# Tuning a minibinder against a bdelloid Band 7 protein

The target is a Band 7 domain-containing protein from Bdelloidea, possibly just one domain of it: MGRLNTDQIAISYNTISKKLSRDVQASGLHLNAPGFKFIIFPSVFTSMEFDDISCLNQDGVSINLDATLQFKADPKNIYEIVVQFKDFEGYKKILYATGRAAVHDTCAQ

The starting design is a 76-residue minibinder: NKEFTFKGGGLPTILKARPKKKDKKKFYKFVGKLYIRLVRKFYKVLLKVFKDKRKARRILRRAIRIAKRIVKKALS

Folding the sequences together gives this model.
């Protein structure tokens, strides 16, 4: 019914009962009942790029850099992440916004 | 042109940064501060997904301590 690549983990969602499973599924071939869908997360680090960060510190000195932020979801948190942020893209969106805020706050000092 | 990497032992977050200017001292200080803020803010997002808030706060405090130690060693 569904396949998870070696760089993937997932949590099952029953589209008929509207119930989210708490069990995290590892890679491989899964024989899911009809109506089940995987909500898939990477099991490896994902990169976020913050290119051309430009910042003027309190001393008036210009700071310019490129940054790459690498993250992954802890399997123990995936159920609650899906409840709060729906899927990996929703989680990534929140983390990206959080990273942008951290840059802004660091520049303000 | 060096790539500066901050990696937490128990954290799901790695920051890699490359300066475009030659002032490495100011760059290191900025990226160090950025890393600590990223760790703090990311774990605050994770606090919303933990059911046990007391345990989650303990994890956050440990994560911040580790991040500060990593930055201190990188700046020394």
């Amino acid at each position: 019914m569904g396949r998870l690549n070696t760089d993937q983990i997932a949590i099952s969602y029953n589209t008929i009962s509207k119930k989210l499973s708490r069990d995290v599924q590892a890679s491989g071939l899964h024989l899911n009942a009809p109506g089940f869908k995987f909500i898939i997360f990477p099991s490896v680090f994902t990169s976020m790029e913050f290119d051309d960060i430009s910042c003027l510190n309190q001393d008036g000195v210009s700071i310019n850099l490129d940054a790459t932020l690498q993250f992954k979801a802890d399997p123990k948190n995936i159920y609650e992440i899906v409840v709060q942020f729906k899927d990996f893209e929703g989680y990534k969106k929140i983390l990206y916004a959080t990273g942008r805020a951290a840059v802004h706050d660091t520049c303000a000092q | 042109n060096k790539e500066f990497t901050f990696k937490g032992g128990g954290l799901p977050t790695i920051l890699k940064a490359r300066p475009k200017k030659k002032d490495k001292k100011k760059f290191y200080k900025f990226v160090g501060k950025l890393y600590i803020r990223l760790v703090r803010k990311f774990y605050k997002v994770l606090l919303k997904v933990f059911k046990d808030k007391r345990k989650a706060r303990r994890i956050l405090r440990r994560a911040i301590r580790i991040a500060k130690r990593i930055v201190k060693k990188a700046l020394s």

The site has two parts. The binder's second strand pairs with a target strand through backbone hydrogen bonds running from Asn64 to Lys72. The binder's first helix lies against that strand and a helical surface that includes the target's Leu95, Ala102, Val103 and Thr106.

Every structure and outcome here comes from computational prediction of the interface, not from measurement. Each mutant carries one replacement in the binder and is compared with the current lead, the best design up to that point.

## 1. Arg18Tyr

Could Arg18Tyr give the binder a tighter hold on the target? No, the predicted hold stays similar. Position 18 is on the binder's pairing strand, where its backbone hydrogen-bonds to the target's Asp66. Tyrosine keeps that bond, which needs no particular side chain, and adds packing against Asp66 to no clear benefit. The starting design remains the lead.

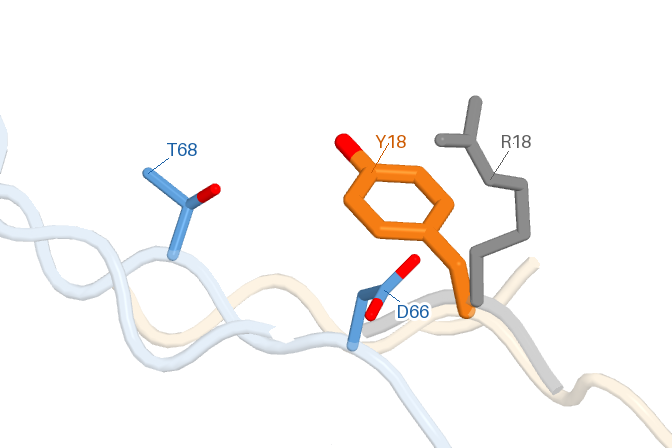
Arg18Tyr beside the target's Asp66 and Thr68, with the old side chain in gray, the new in orange and target residues in blue. Throughout, dashed lines are the polar contacts of just the one model drawn; the description keeps to bonds found in a majority of the models.

## 2. Arg37Asn

True or false: with Arg37Asn, the binder no longer binds as well as the current lead? False; it is predicted to bind better. Arginine, on the first helix, lies against the target's Asp105, Thr106 and Gln109 and hydrogen-bonds to Gln109. Asparagine trades all this for a hydrogen bond to Thr106. A short, neutral side chain may fit here at less cost than a long, flexible one. This mutant becomes the lead.

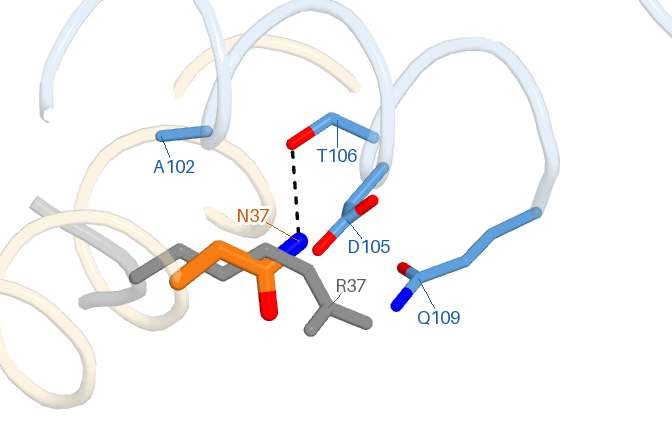
Arg37Asn with the target's Asp105, Thr106 and Gln109.

## 3. Leu38Glu

Should Leu38Glu go into an affinity-maturation round? No; it seems to undermine predicted binding severely. The binder's Leu38 packs against the target's Leu69 and Ala102, bridging strand and helix. The mutant cannot be placed reliably on the target, so its contacts are unknown. Burying a carboxylate between nonpolar side chains is the likely problem.

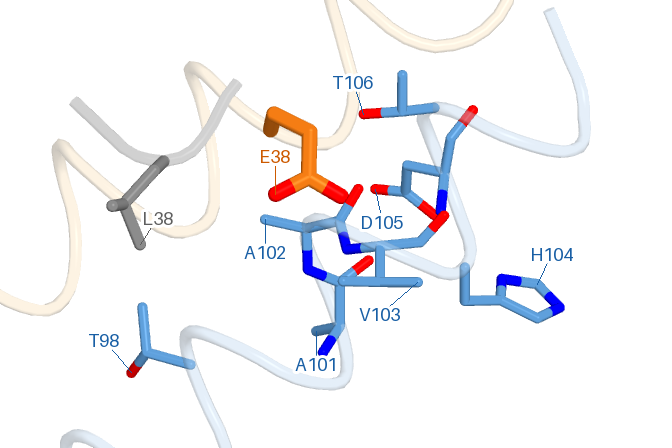
Leu38Glu, laid onto the earlier design's pose, near the target's Thr98, Ala102 and Val103.

## 4. Leu34Lys

How does Leu34Lys rate as a modification? Very harmful, according to the prediction. One helical turn from Leu38, the binder's Leu34 nestles against the target's Ala102, Val103 and Thr106. With lysine, no trustworthy binding arrangement emerges. This largely nonpolar patch probably cannot compensate a charged group for leaving water.

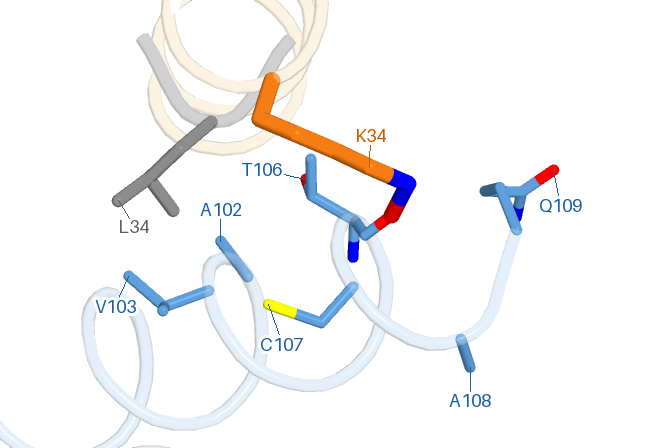
Leu34Lys with the target's Ala102, Val103 and Thr106.

## 5. Ala17Glu

Would Ala17Glu be a step backward? Yes, modelled binding worsens greatly. The alanine, on the pairing strand, only grazes the target's Leu65, Asp66 and Ala67, and glutamate only grazes Asp66. Yet the binder's Pro12 loses its backbone bond to Lys72, and its Arg18 loses the salt bridge to Glu49 and hydrogen bond to Thr68 that it makes in the lead. Extra bulk and a negative charge near Asp66 may unsettle the whole strand.

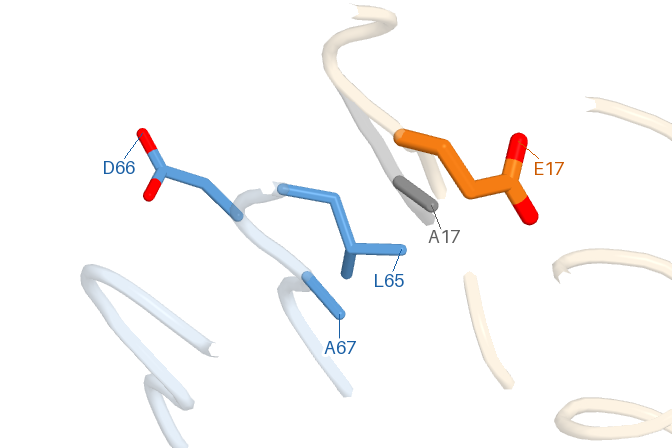
Ala17Glu opposite the target's Leu65, Asp66 and Ala67.

## 6. Phe30Val

Could Phe30Val tighten the binder's grip? No, the computed grip is much the same. Phe30, on the first helix, fills a pocket formed by the target's Cys55, Ile63, Leu65, Thr106 and Cys107. Valine scarcely reaches the walls, while the binder's Lys33 and Asn37 gain packing on Thr106 and Ala102, respectively. Filling this pocket apparently matters less than its many contacts suggest. The lead keeps phenylalanine.

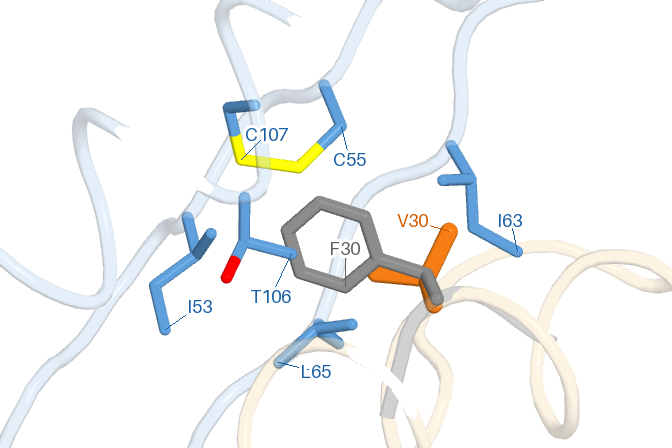
Phe30Val among the target's Cys55, Ile63, Leu65, Thr106 and Cys107.

## 7. Asn37His

True or false: Asn37His leaves the binder weaker than the current lead? False; it is expected to bind about as well. Histidine gives up the hydrogen bond to the target's Thr106, forms one to Gln109, and rests against Ala102, Asp105 and Thr106. The Thr106 bond is therefore replaceable, and another compact, mostly neutral side chain can serve. Asparagine stays.

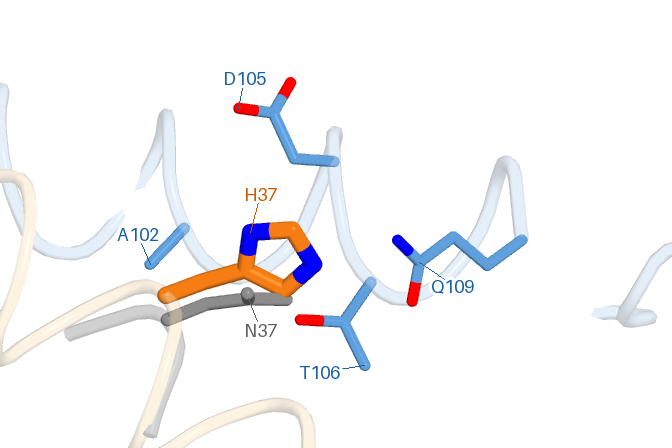
Asn37His with the target's Ala102, Asp105, Thr106 and Gln109.

## 8. Phe30Leu

Does Phe30Leu belong in an affinity-maturation round? It is optional; predicted binding seems unaffected. Leucine retains phenylalanine's packing against the target's Cys55, Ile63, Leu65 and Thr106, missing only Cys107. Like valine, it suggests that the pocket does not need an aromatic ring. The lead is unchanged.

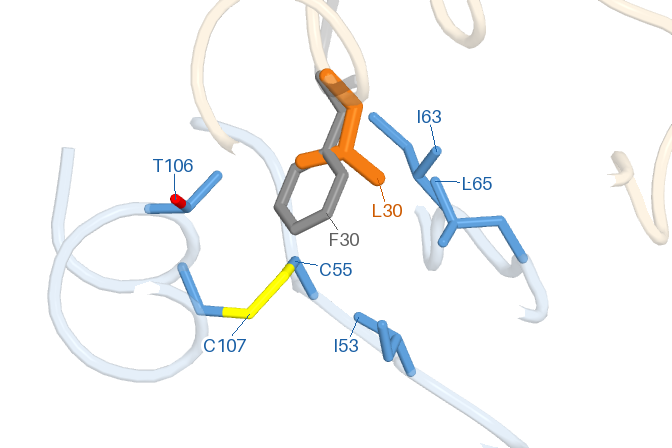
Phe30Leu with the target's Cys55, Ile63, Leu65, Thr106 and Cys107.

## 9. Lys33Phe

How should we rate Lys33Phe? Most likely neutral for predicted binding. The binder's Lys33 sits on the first helix at the rim of the interface, just brushing the target's Thr106 and Gln109. Phenylalanine does no more, so its ring seems to find little to bury itself against. Lysine is kept.

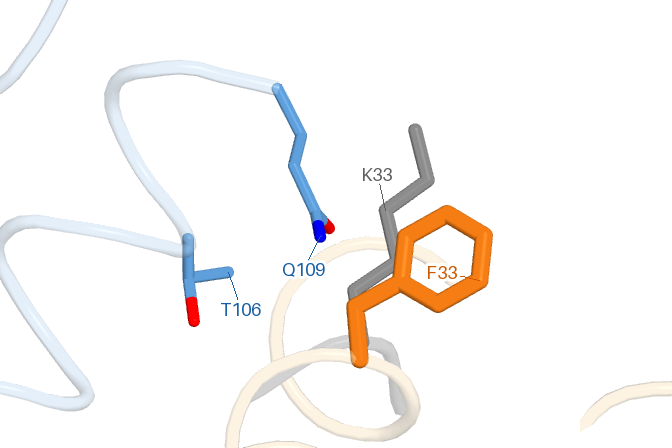
Lys33Phe near the target's Thr106 and Gln109.

## 10. Lys33Leu

Would Lys33Leu set the binder back? No, in the model it is more like standing still. Leucine makes the same glancing contact with the target's Thr106 and Gln109. Charged, aromatic and aliphatic side chains all fare alike, which suggests this position contributes little. The lead stands.

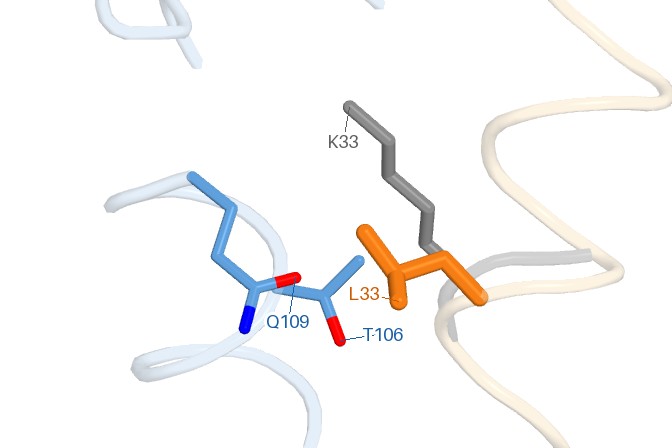
Lys33Leu beside the target's Thr106 and Gln109.

## 11. Lys51Asn

Could Lys51Asn give a firmer hold? No, the predicted hold hardly changes. The binder's Lys51, in the loop after the first helix, lies near the target's like-charged Arg22. Asparagine removes that pairing and makes no lasting contact of its own. Any repulsion is probably mild, perhaps screened by water, and the replacement is not adopted.

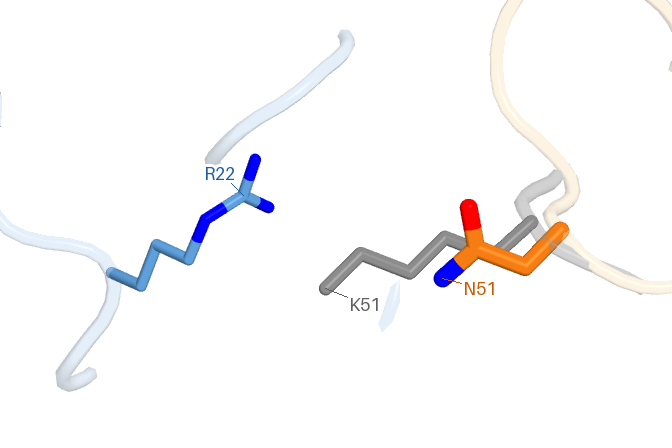
Lys51Asn near the target's Arg22.

## 12. Phe30Tyr

True or false: with Phe30Tyr, the binder falls behind the current lead? False; computed binding is about equal, although the pose shifts. Tyrosine still packs against the target's Cys55 and Ile63, exchanges its other packing for Asn57 and Val61, and hydrogen-bonds to the backbone of Cys107.

The strand pairing slips as well: the binder's Pro12 now bonds to the target's Gln70 instead of Lys72, and its Ile14 loses both Gln70 and Phe45. A single hydroxyl can thus rearrange a modelled interface without improving it. Phenylalanine stays.

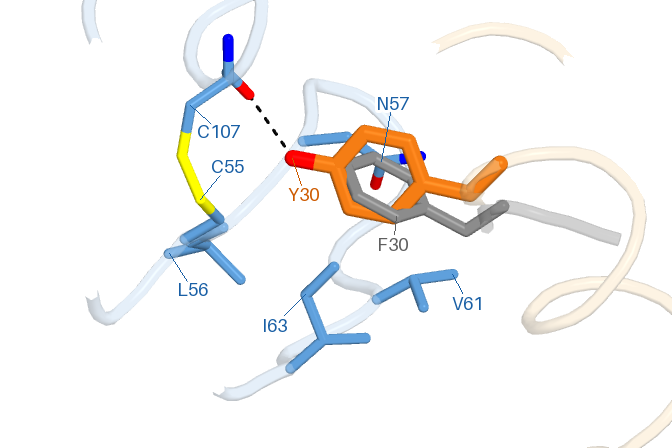
Phe30Tyr, with the old binder laid onto the new pose, near the target's Cys55, Asn57, Val61, Ile63 and Cys107.

## 13. Lys20Ala

Should Lys20Ala go forward into affinity maturation? No; it appears to weaken predicted binding. From the loop after the pairing strand, the binder's Lys20 forms salt bridges with the target's Asp52 and Asp66. Alanine keeps the backbone bond and packing with Asn64 but loses those bridges and the packing on Leu65. The binder's Arg18 swings to Asp66, abandoning Glu49 and Thr68. The acidic patch seems better served with both positive side chains present.

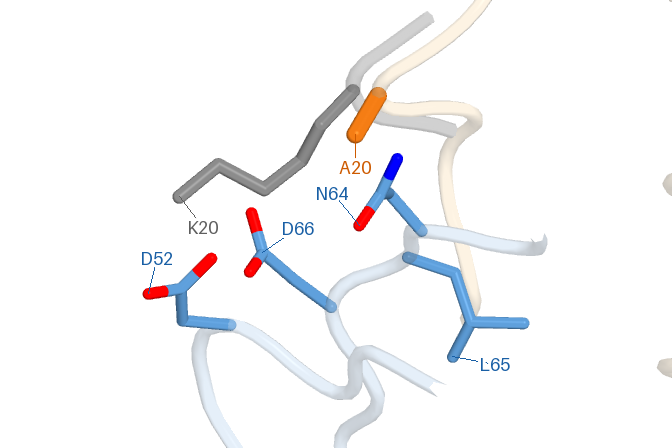
Lys20Ala with the target's Asp52, Asn64, Leu65 and Asp66.

## 14. Leu34Val

What is the verdict on Leu34Val? Very harmful to predicted binding. Leucine's packing against the target's Ala102, Val103 and Thr106 gives way to a complex that cannot be modelled with confidence. Valine is nonpolar, so charge alone cannot explain this position's sensitivity. Taken with the lysine mutant, it suggests a need for leucine's reach and shape as well as its hydrophobicity. Valine also favors helices less.

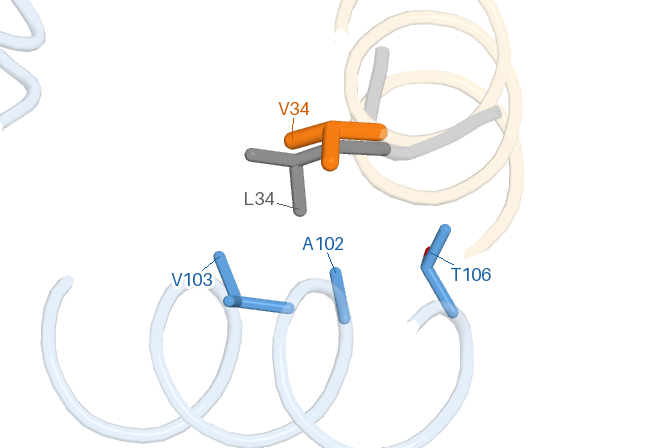
Leu34Val against the target's Ala102, Val103 and Thr106.

## 15. Lys51Arg

Would Lys51Arg be a step backward? No, predicted binding simply holds level. Like lysine, arginine sits near the target's Arg22, but it also packs against Glu80 and forms a salt bridge with it. Since asparagine does equally well, charges at this loop position seem to count for little overall. Lysine remains.

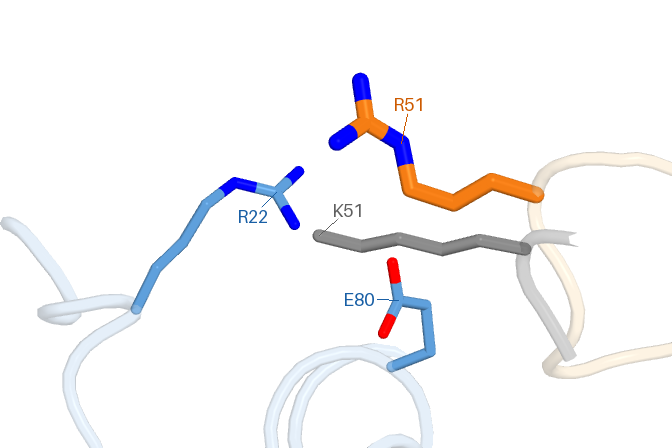
Lys51Arg with the target's Arg22 and Glu80.

## 16. Phe30Pro

Could Phe30Pro make the binder hold on more tightly? No, the model gives a looser hold. Of the target residues lining phenylalanine's pocket, proline packs only against Ile63. Lost packing is unlikely to be the whole reason, since valine makes little contact and is tolerated. Proline lacks a backbone NH and may also disturb the binder's helix.

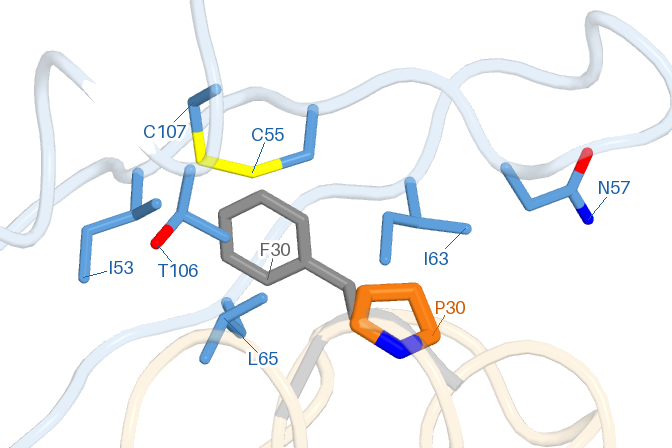
Phe30Pro with the target's Cys55, Ile63, Leu65 and Thr106.

## 17. Phe30Lys

True or false: Phe30Lys binds less well than the current lead? True, by prediction. Lysine keeps only the packing on the target's Ile63 and hydrogen-bonds to the backbone of Thr106 and Gln109. Those bonds probably do not repay the cost of bringing a charge into a mostly nonpolar pocket. The position seems flexible about size, provided the residue is uncharged and can sit in a helix.

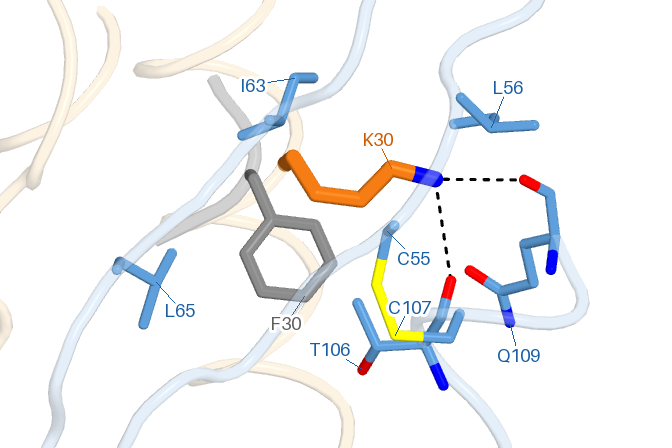
Phe30Lys with the target's Ile63, Thr106 and Gln109.

## 18. Thr13Val

Should Thr13Val go into an affinity-maturation round? Yes; it seems to boost predicted binding. In the current lead, this threonine on the pairing strand only skims the target's Phe45, Leu69, Gln70 and Phe71. Valine has nearly the same shape, with a methyl in place of the hydroxyl, and packs against Leu69. It plausibly offers a better nonpolar match while keeping the branching that suits strands. This mutant becomes the lead.

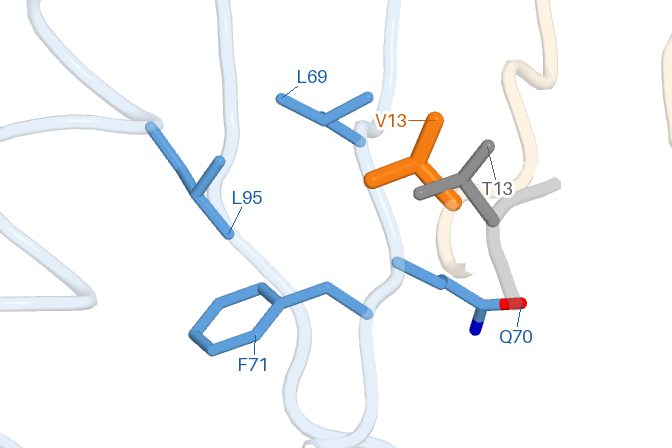
Thr13Val with the target's Leu69, Gln70 and Phe71.

## 19. Asn37Arg

How does Asn37Arg rate as a modification? Most likely harmful to predicted binding. Restoring arginine, now alongside Val13, removes the hydrogen bond to the target's Thr106 and brings back packing on Asp105, Thr106 and Gln109. The contacts alone do not explain the drop, but it agrees with the earlier preference for a compact side chain. Asparagine is retained.

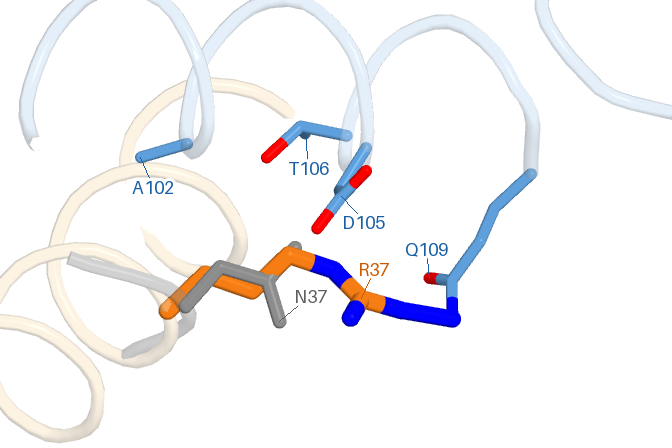
Asn37Arg with the target's Asp105, Thr106 and Gln109.

## What this target wants

The best design carries Arg37Asn and Thr13Val. Its interface is modelled with confidence, and it is predicted to bind far better than the starting design.

Its sequence is: NKEFTFKGGGLPVILKARPKKKDKKKFYKFVGKLYINLVRKFYKVLLKVFKDKRKARRILRRAIRIAKRIVKKALS

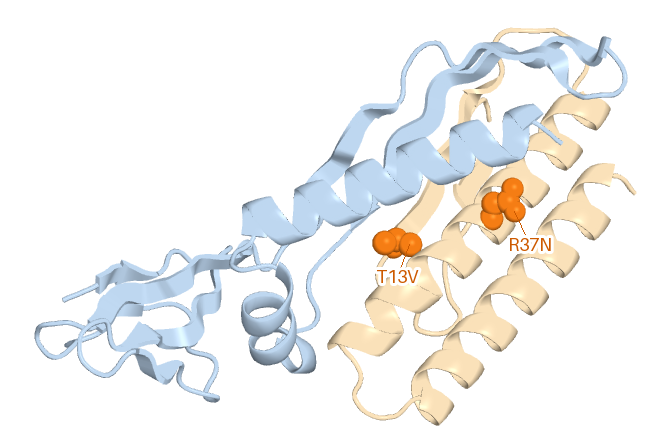
The final complex, with the target in pale blue, the binder in pale orange and the side chains that differ from the start as orange spheres.

The predictions favor a nonpolar core on the binder's first helix, with Leu34 against the target's Ala102, Val103 and Thr106, and Leu38 against Leu69 and Ala102. Avoid lysine or even valine at 34, and glutamate at 38. Binder position 30 accepts several uncharged side chains, but not proline or lysine. At 37, compact, polar asparagine or histidine is preferred to arginine.

Along the pairing strand, the predictions favor intact backbone bonds, valine at 13 against the target's Leu69, and small alanine rather than glutamate at 17. Just beyond it, the binder's Lys20 should keep its positive charge beside the target's Asp52 and Asp66. The replacements tried at binder positions 18, 33 and 51 make little predicted difference, so a new contact alone is no reason to adopt one.